# Mutations in a nanobody designed against a bacterial DUF2914 domain-containing protein

The target is a bacterial DUF2914 domain-containing protein, or one domain of it: MRFLAHSCLFVSLLLFMPGQIMAQEGSLTVAEMSITTRIVRGNPVDSVQCISSSALHELYCFTKIAAPDDGEREIVHVWYRNDEKISRFLLPVRGTSWRTYSKKLITKGMAGDWRVDVLDSDGNLLKSTKFRLN

The starting nanobody, numbered sequentially like the target, is: QVQLVETGGGLVQAGGSLRLSCAASGNTSGIYLMGWYRQAPGKQRELVAAISRLGGTEYADSVQGRFTISRDNAKNAVYLQMNSLTPEDTAVYFCNAVQATGSRHPRQIEYWGQGTQVTVSS

This is the structural model for those sequences.
């Protein structure tokens, strides 16, 4: 009896080889995320980490979401300023690869340390990104 | 193009209730989010409540527990039940809808109603 594929390495690899549905841990994932000044043809044109709030701007949080099937799902973008919750945006996910975004009008008095959290519909944190408004 | 028609505004005494309705018509395919914003004199327009096609809701902190948003997906209609009203709730209330269209290059388009006045007397 030769255990060519057995061995602790082979057995473990064979048990988790291609075709196994191990993705139970990630029903939605955030494939791309960025803070951007503009969306063109469904894509962010830049990625900002710091920008001045002294002029009126709108900023976008762009996300590309990966899903396991074509079922309709929902995510939430939560915008924080200095750790205070400011806005929540309910966004659809329709398909296995879906681009969506939230928009925030930037006015005077909004300087601070900002964060956007991406949540699934159960409230689980999927991804987070930070940026600074001066 | 989508048209939003609000009804149900008016004058009410403090402590009273009102129910706002908004129906969407036209090319309503892909309307994902519907809701209400309000604008009081001298203030910026602010979110009051929103509801997604899947039933997810969002409320402003100032209305949490007093206002309830609901939706009829078959009619593309959204409703705002406003209870325990105070003079601070006086504003023009605007219906809003967000349409997500396209599969390869998704677009998010906002539509606004004309607004309906809500006045809460003390």
């Amino acid at each position: 009896m030769r255990f060519l594929a057995h061995s602790c390495l082979f057995v473990s690899l064979l048990l988790f080889m291609p075709g196994q549905i191990m993705a139970q841990e990630g029903s939605l994932t955030v494939a791309e995320m960025s803070i951007t000044t503009r969306i063109v043809r469904g894509n962010p044109v830049d990625s900002v980490q710091c920008i001045s709030s002294s002029a009126l701007h709108e900023l976008y949080c762009f996300t590309k979401i990966a899903a396991p099937d074509d079922g309709e799902r929902e995510i939430v973008h939560v915008w924080y300023r200095n750790d205070e919750k400011i806005s929540r945006f309910l966004l659809p996910v329709r398909g296995t690869s879906w681009r969506t975004y939230s928009k925030k009008l930037i006015t005077k008095g909004m300087a601070g340390d900002w964060r956007v959290d991406v949540l699934d519909s159960d409230g689980n944190l999927l991804k987070s990104t930070k940026f600074r408004l001066n | 193009q989508v048209q939003l028609v609000e009804t149900g505004g008016g004058l009410v005494q403090a402590g009273g209730s009102l129910r706002l309705s908004c129906a969407a018509s036209g090319n309503t395919s892909g309307i994902y989010l519907m809701g209400w914003y309000r604008q009081a004199p001298g203030k910026q327009r602010e979110l009051v409540a929103a509801i997604s096609r899947l039933g997810g809701t969002e409320y402003a902190d100032s209305v949490q527990g007093r206002f309830t948003i609901s939706r009829d997906n078959a009619k593309n209609a959204v409703y705002l039940q406003m209870n325990s009203l105070t003079p601070e709730d006086t504003a023009v209330y605007f219906c809003n809808a967000v349409q997500a269209t396209g599969s390869r290059h998704p677009r998010q388009i906002e539509y606004w109603g004309q607004g309906t006045q809500v006045t809460v007397s003390s």

All structures and changes in binding described here are computed, and none has been confirmed by measurement.

## Step 1: tyrosine 32 to arginine

With tyrosine 32 changed to arginine, predicted affinity falls far below that of the parent, the best design so far. In the binder's CDR1, Tyr32 hydrogen-bonds to target Glu74 and rests against Glu74, Leu91 and Pro92. The variant cannot be placed reliably on the target. Arginine could pair with a glutamate, but probably cannot replace a flat ring on this partly nonpolar surface.

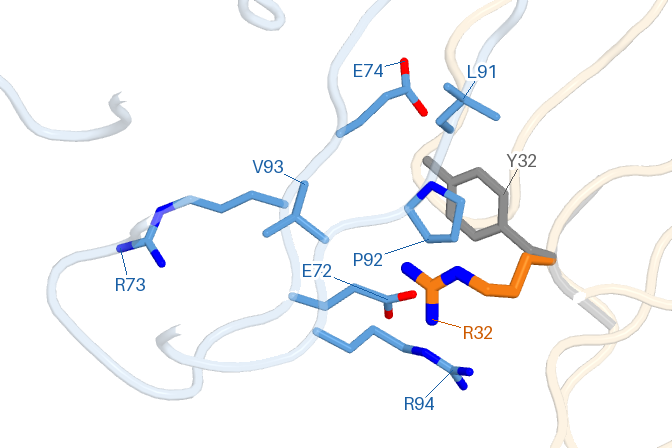
Tyrosine 32 to arginine, overlaid on the parent's pose near target Glu74, Leu91 and Pro92, with the old side chain gray, the new one orange and target residues blue. Each close-up shows one of several predicted models, with close polar atoms joined by dashes; the text goes by what most predictions agree on, which may be fewer bonds.

## Step 2: arginine 53 to glycine

Once arginine 53 becomes glycine, the modelled interaction is essentially preserved, and the parent stays. In CDR2, Arg53 forms a salt bridge with target Glu72 but also lies near the like-charged target Arg94. Glycine makes no lasting contact, so attraction and repulsion may cancel as both disappear. Binder Gln108 also gains a backbone hydrogen bond to target Tyr101.

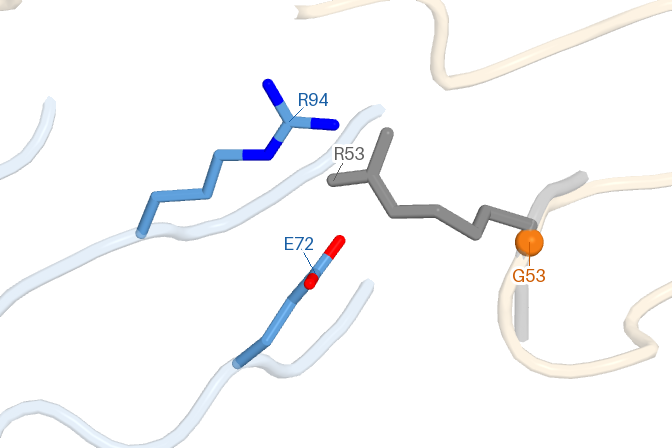
Arginine 53 to glycine, with target Glu72 and Arg94.

## Step 3: leucine 54 to methionine, glycine 56 to valine, proline 106 to valine

This combination is predicted to be strongly affinity-lowering. In the parent's CDR2, Leu54 lies against target Glu72 and Arg73, while Gly56 grazes target Glu74 and Leu90. Pro106, in CDR3, meets target Trp98 and Arg99. No dependable binding mode emerges, and no single mutation can be blamed.

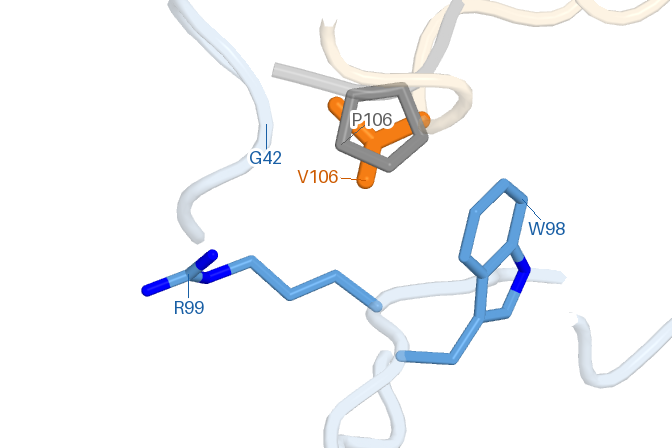
Proline 106 to valine, overlaid on the parent's pose near target Gly42, Trp98 and Arg99.

## Step 4: threonine 57 to lysine, alanine 100 to serine, glutamate 110 to aspartate

The binder with these mutations is expected to underperform the parent by a wide margin, and its placement is uncertain. In the parent, Thr57 only brushes target Leu90, and Glu110 has no consistent partner. Binder Ala100 forms a backbone hydrogen bond to target Arg94, which serine could in principle keep. These contacts do not explain the loss.

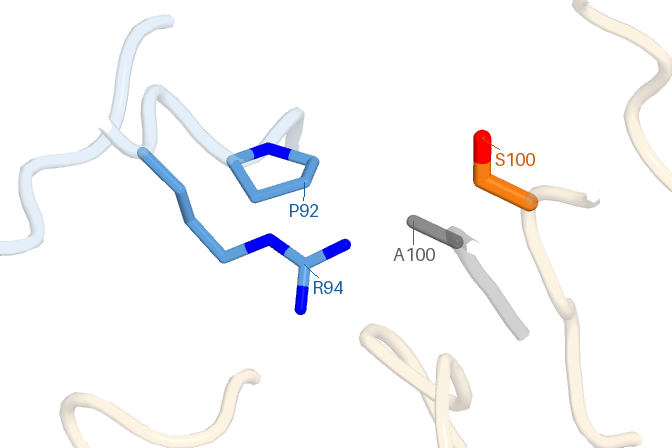
Alanine 100 to serine, overlaid on the parent's pose near target Pro92 and Arg94.

## Step 5: glutamine 108 to aspartate

Predicted engagement of the target wanes sharply when glutamine 108 becomes aspartate. This CDR3 glutamine lies against target Tyr101 and hydrogen-bonds to its backbone and to target Thr100. The variant has no reliable pose, plausibly because a short, charged side chain is costly to bury beside an aromatic ring.

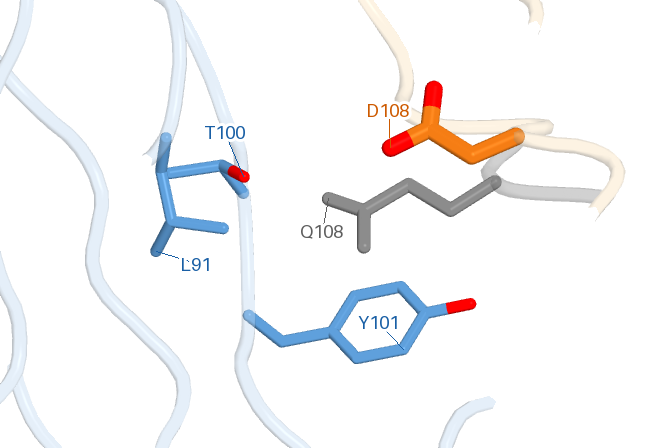
Glutamine 108 to aspartate, with target Leu91, Thr100 and Tyr101.

## Step 6: alanine 50 to valine, serine 52 to phenylalanine, leucine 54 to tyrosine

Computed affinity is greatly diminished by these three CDR2 mutations, and the variant cannot be positioned with confidence. In the parent, Ala50 skims target Leu90, Ser52 hydrogen-bonds to target Glu74, and Leu54 contacts target Glu72 and Arg73. All three replacements are larger, and phenylalanine cannot donate the serine's bond. Crowding and the missing donor may both contribute.

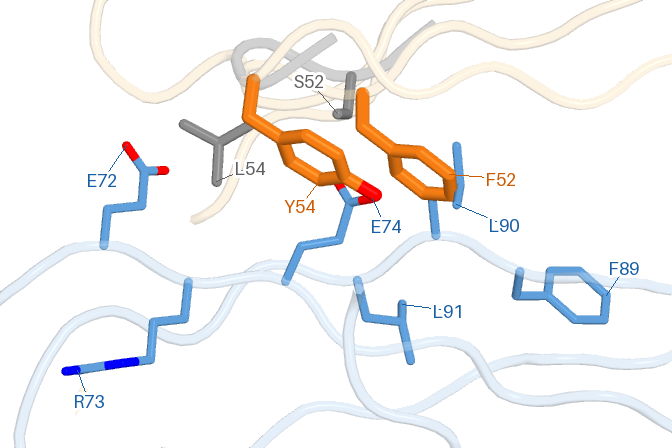
Leucine 54 to tyrosine and serine 52 to phenylalanine, overlaid on the parent's pose near target Glu72, Arg73, Glu74 and Leu90.

## Step 7: alanine 100 to valine

Once alanine 100 becomes valine, the predicted interaction is strengthened, and this variant becomes the parent. The CDR3 residue keeps its backbone hydrogen bond to target Arg94 and now also nestles against target Pro92 and Arg94. Its two extra methyl groups probably fill space that alanine leaves open, outweighing a lost contact between binder Pro106 and target Arg99.

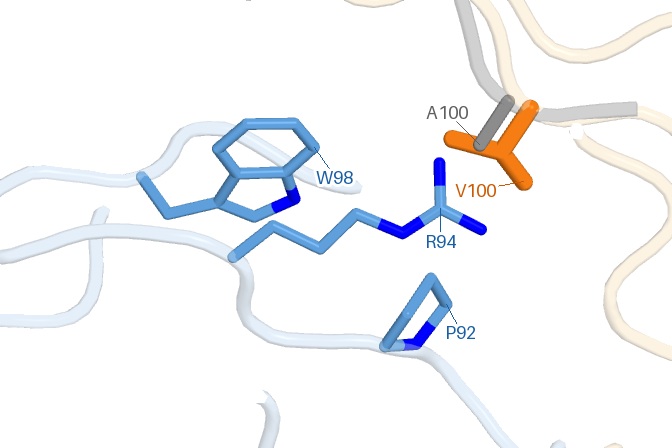
Alanine 100 to valine, with target Pro92, Arg94 and Trp98.

## Step 8: tyrosine 32 to phenylalanine, glycine 56 to serine, threonine 57 to isoleucine

This variant is modelled as affinity-lowering and is set aside. Binder Phe32 keeps the ring contacts and adds target Leu90, but lacks the hydroxyl that bonds to target Glu74. Binder Ser56 makes its own bond to Glu74 and touches Leu90, while Ile57 has no stable partner. Binder Leu54 gains contact with Glu74, and Val100 no longer leans on target Arg94. The missing hydroxyl is a plausible cause, though it is not tested alone.

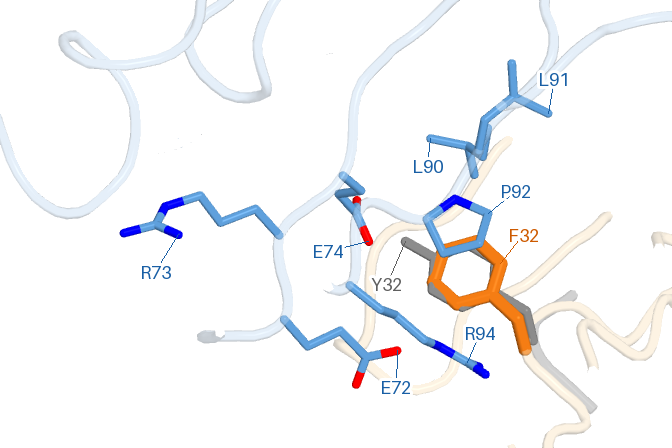
Tyrosine 32 to phenylalanine, with target Glu74, Leu90, Leu91 and Pro92.

## Step 9: arginine 104 to serine

The binder with arginine 104 changed to serine roughly matches the parent in predicted affinity and is not adopted. Either residue at this CDR3 position makes a backbone hydrogen bond to target Arg99, which suggests that the long, charged side chain adds little.

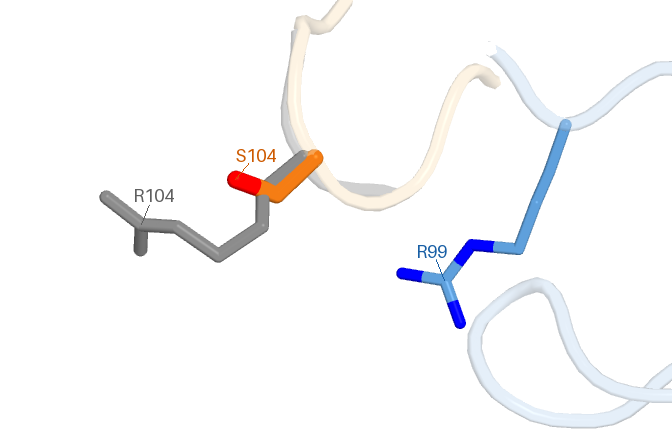
Arginine 104 to serine, with target Arg99.

## Step 10: leucine 54 to tyrosine, glutamate 58 to lysine, proline 106 to isoleucine

Modelled engagement drops steeply with these mutations, leaving no trustworthy pose. The parent's Glu58, in CDR2, forms a salt bridge with target Arg88, so lysine would turn attraction into repulsion. Larger residues may also crowd target Glu72 and Arg73 at binder position 54, and target Trp98 at position 106. These effects cannot be separated.

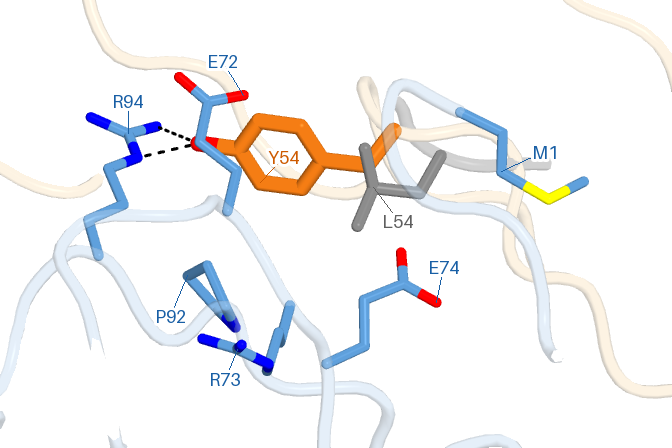
Leucine 54 to tyrosine, with target Glu72, Arg73 and Glu74.

## Step 11: glycine 56 to serine, arginine 104 to serine, proline 106 to alanine

Predicted affinity improves with these three mutations, and all are carried into the new parent. Binder Ser56 hydrogen-bonds to target Glu74 and contacts Leu90. Binder Ser104 and Ala106 each form a backbone-to-backbone hydrogen bond with target Arg99, and Ser104 adds a further bond to it. Ala106 keeps proline's contact with target Trp98 and also reaches target Thr100. Elsewhere, binder His105 gains target Gly42 and Arg99, Glu58 gains target Leu90, and Leu54 loses target Glu72.

Unlike proline, alanine has a backbone NH, which may help CDR3 pair with the target strand. Valine and isoleucine have one too, but are bulkier and appear alongside other mutations. Since Ser104 alone is neutral and Ser56 also occurs in a poorer variant, the credit belongs to the combination.

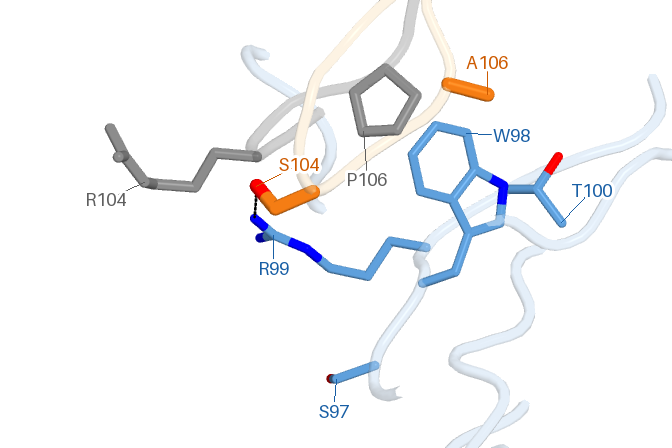
Proline 106 to alanine and arginine 104 to serine, with target Ser97, Trp98, Arg99 and Thr100.

## Step 12: serine 52 to aspartate

Once serine 52 becomes aspartate, the computed interaction is undermined, and the parent stays. The hydrogen bond to target Glu74 gives way to a salt bridge with target Arg88 and contact with Leu90. Binder Tyr32 also loses its bond to Glu74, which now pairs with binder Arg53. Binder Tyr32 and Leu54 pick up Leu90 as Leu33 loses it, and Leu54 leaves target Arg73. Repulsion between aspartate and Glu74 probably drives this rearrangement, which the new salt bridges do not repay.

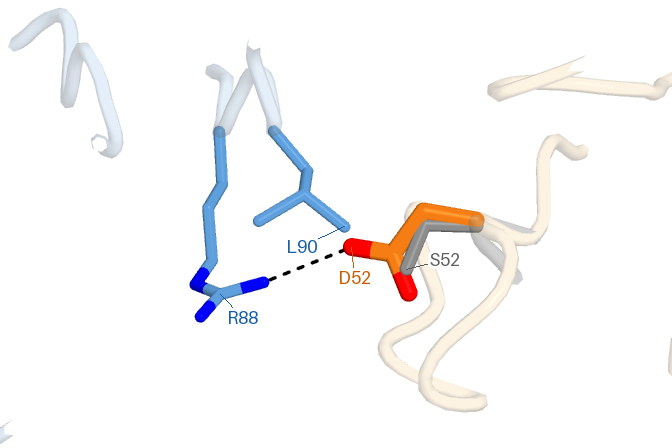
Serine 52 to aspartate, with the parent overlaid on the new pose near target Arg88 and Leu90.

## Step 13: threonine 101 to serine, arginine 107 to isoleucine, glutamine 108 to phenylalanine

This CDR3 variant is predicted to be affinity-preserving and is not carried forward. Binder position 101 still only grazes target Arg94 and Trp98, and position 107 still has no regular partner. Phe108 gives up the hydrogen bond to the backbone of target Tyr101 but lies against both that residue and target Leu91, perhaps an even trade. Binder Leu54 also gains contact with target Glu74.

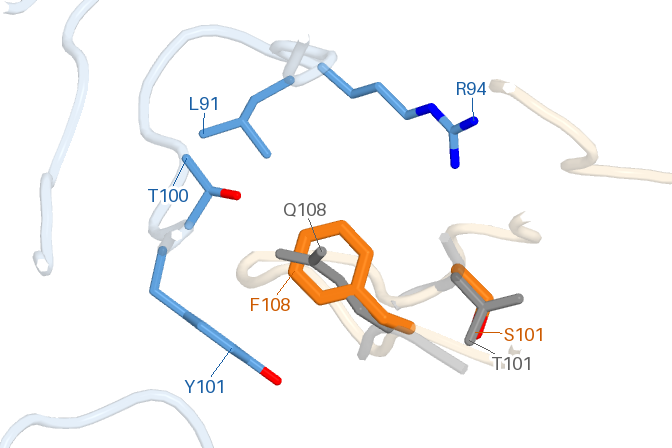
Glutamine 108 to phenylalanine and threonine 101 to serine, with target Leu91, Arg94, Thr100 and Tyr101.

## Step 14: threonine 101 to serine

The binder with only threonine 101 changed to serine is expected to bind about as well as the parent, which is kept. Both residues make marginal contact with target Arg94 and Trp98, so the lost methyl group apparently matters little.

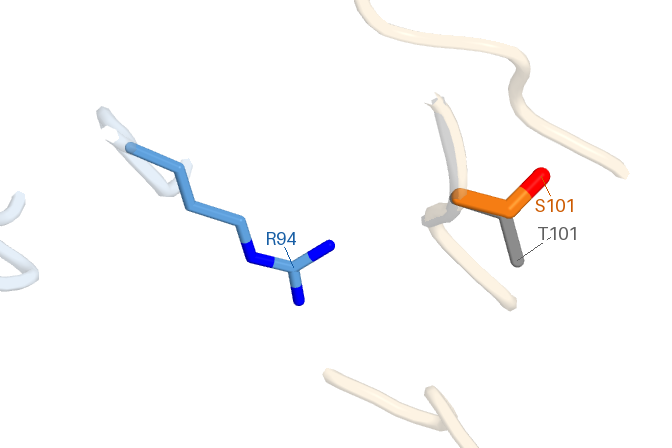
Threonine 101 to serine, with target Arg94.

## Step 15: serine 103 to valine

Predicted engagement persists essentially unchanged when serine 103 becomes valine, and the parent stays. Either side chain at this CDR3 position just brushes target Trp98, probably too lightly for added hydrophobicity to help.

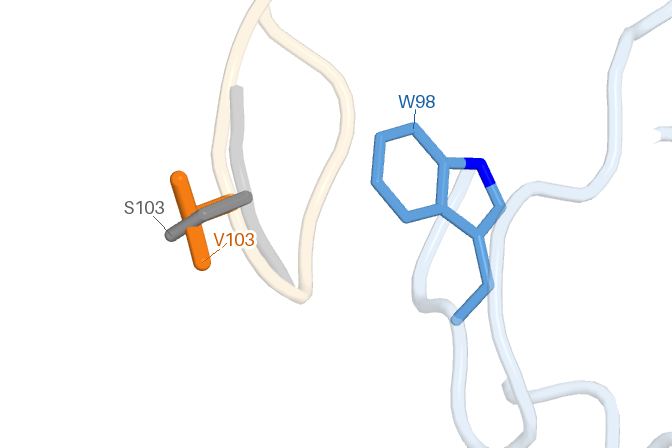
Serine 103 to valine, with target Trp98.

## Step 16: glutamine 108 to isoleucine

Modelled affinity is retained with glutamine 108 changed to isoleucine, and the parent is kept. Isoleucine loses the hydrogen bond to the backbone of target Tyr101 but still rests against that residue. Together with the phenylalanine and aspartate variants, this suggests that an uncharged contact matters more here than the bond.

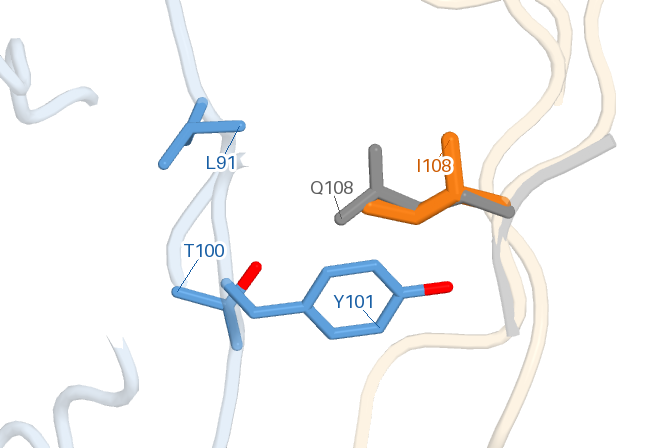
Glutamine 108 to isoleucine, with target Leu91, Thr100 and Tyr101.

## The resulting design and what the target favors

The best design comes from step 11 and carries glycine 56 to serine, alanine 100 to valine, arginine 104 to serine and proline 106 to alanine. Its interface is modelled with confidence, and its predicted binding is far better than that of the starting nanobody.

Its sequence is: QVQLVETGGGLVQAGGSLRLSCAASGNTSGIYLMGWYRQAPGKQRELVAAISRLGSTEYADSVQGRFTISRDNAKNAVYLQMNSLTPEDTAVYFCNAVQVTGSSHARQIEYWGQGTQVTVSS

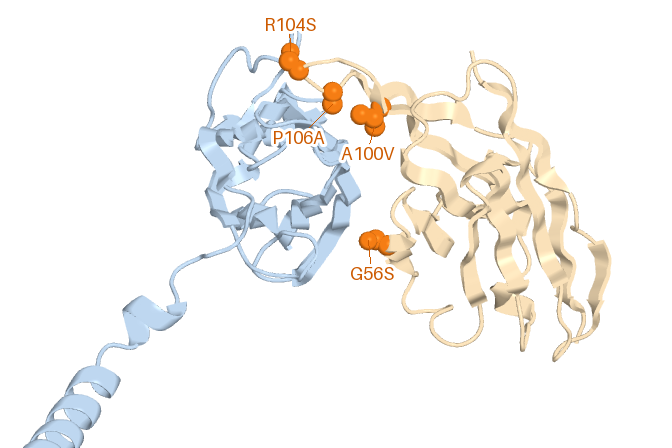
The whole final complex, with the target pale blue, the binder pale orange and side chains that differ from the start as orange spheres.

Around target Glu74, the predictions favor neutral hydrogen-bond donors: an aromatic tyrosine at binder position 32, which also covers target Leu91 and Pro92, and small serines at 52 and 56. Nearby, the best design keeps Leu33 against target Leu90, Leu54 against target Arg73, and the acidic Glu58 paired with target Arg88.

In CDR3, they favor a compact hydrophobic valine at 100 against target Pro92 and Arg94 and, as part of a combination, small residues at 104 and 106 whose backbones pair with target Arg99. Position 108 accepts glutamine or a hydrophobic residue beside target Tyr101. Binder positions 53, 101 and 103 tolerate the substitutions tried.

The predictions argue against arginine at binder position 32 and aspartate at 52 or 108. Lysine at 58, replacement of Leu54, and bulkier residues at 52, 56 or 106 also warrant caution, although each appears only alongside other mutations.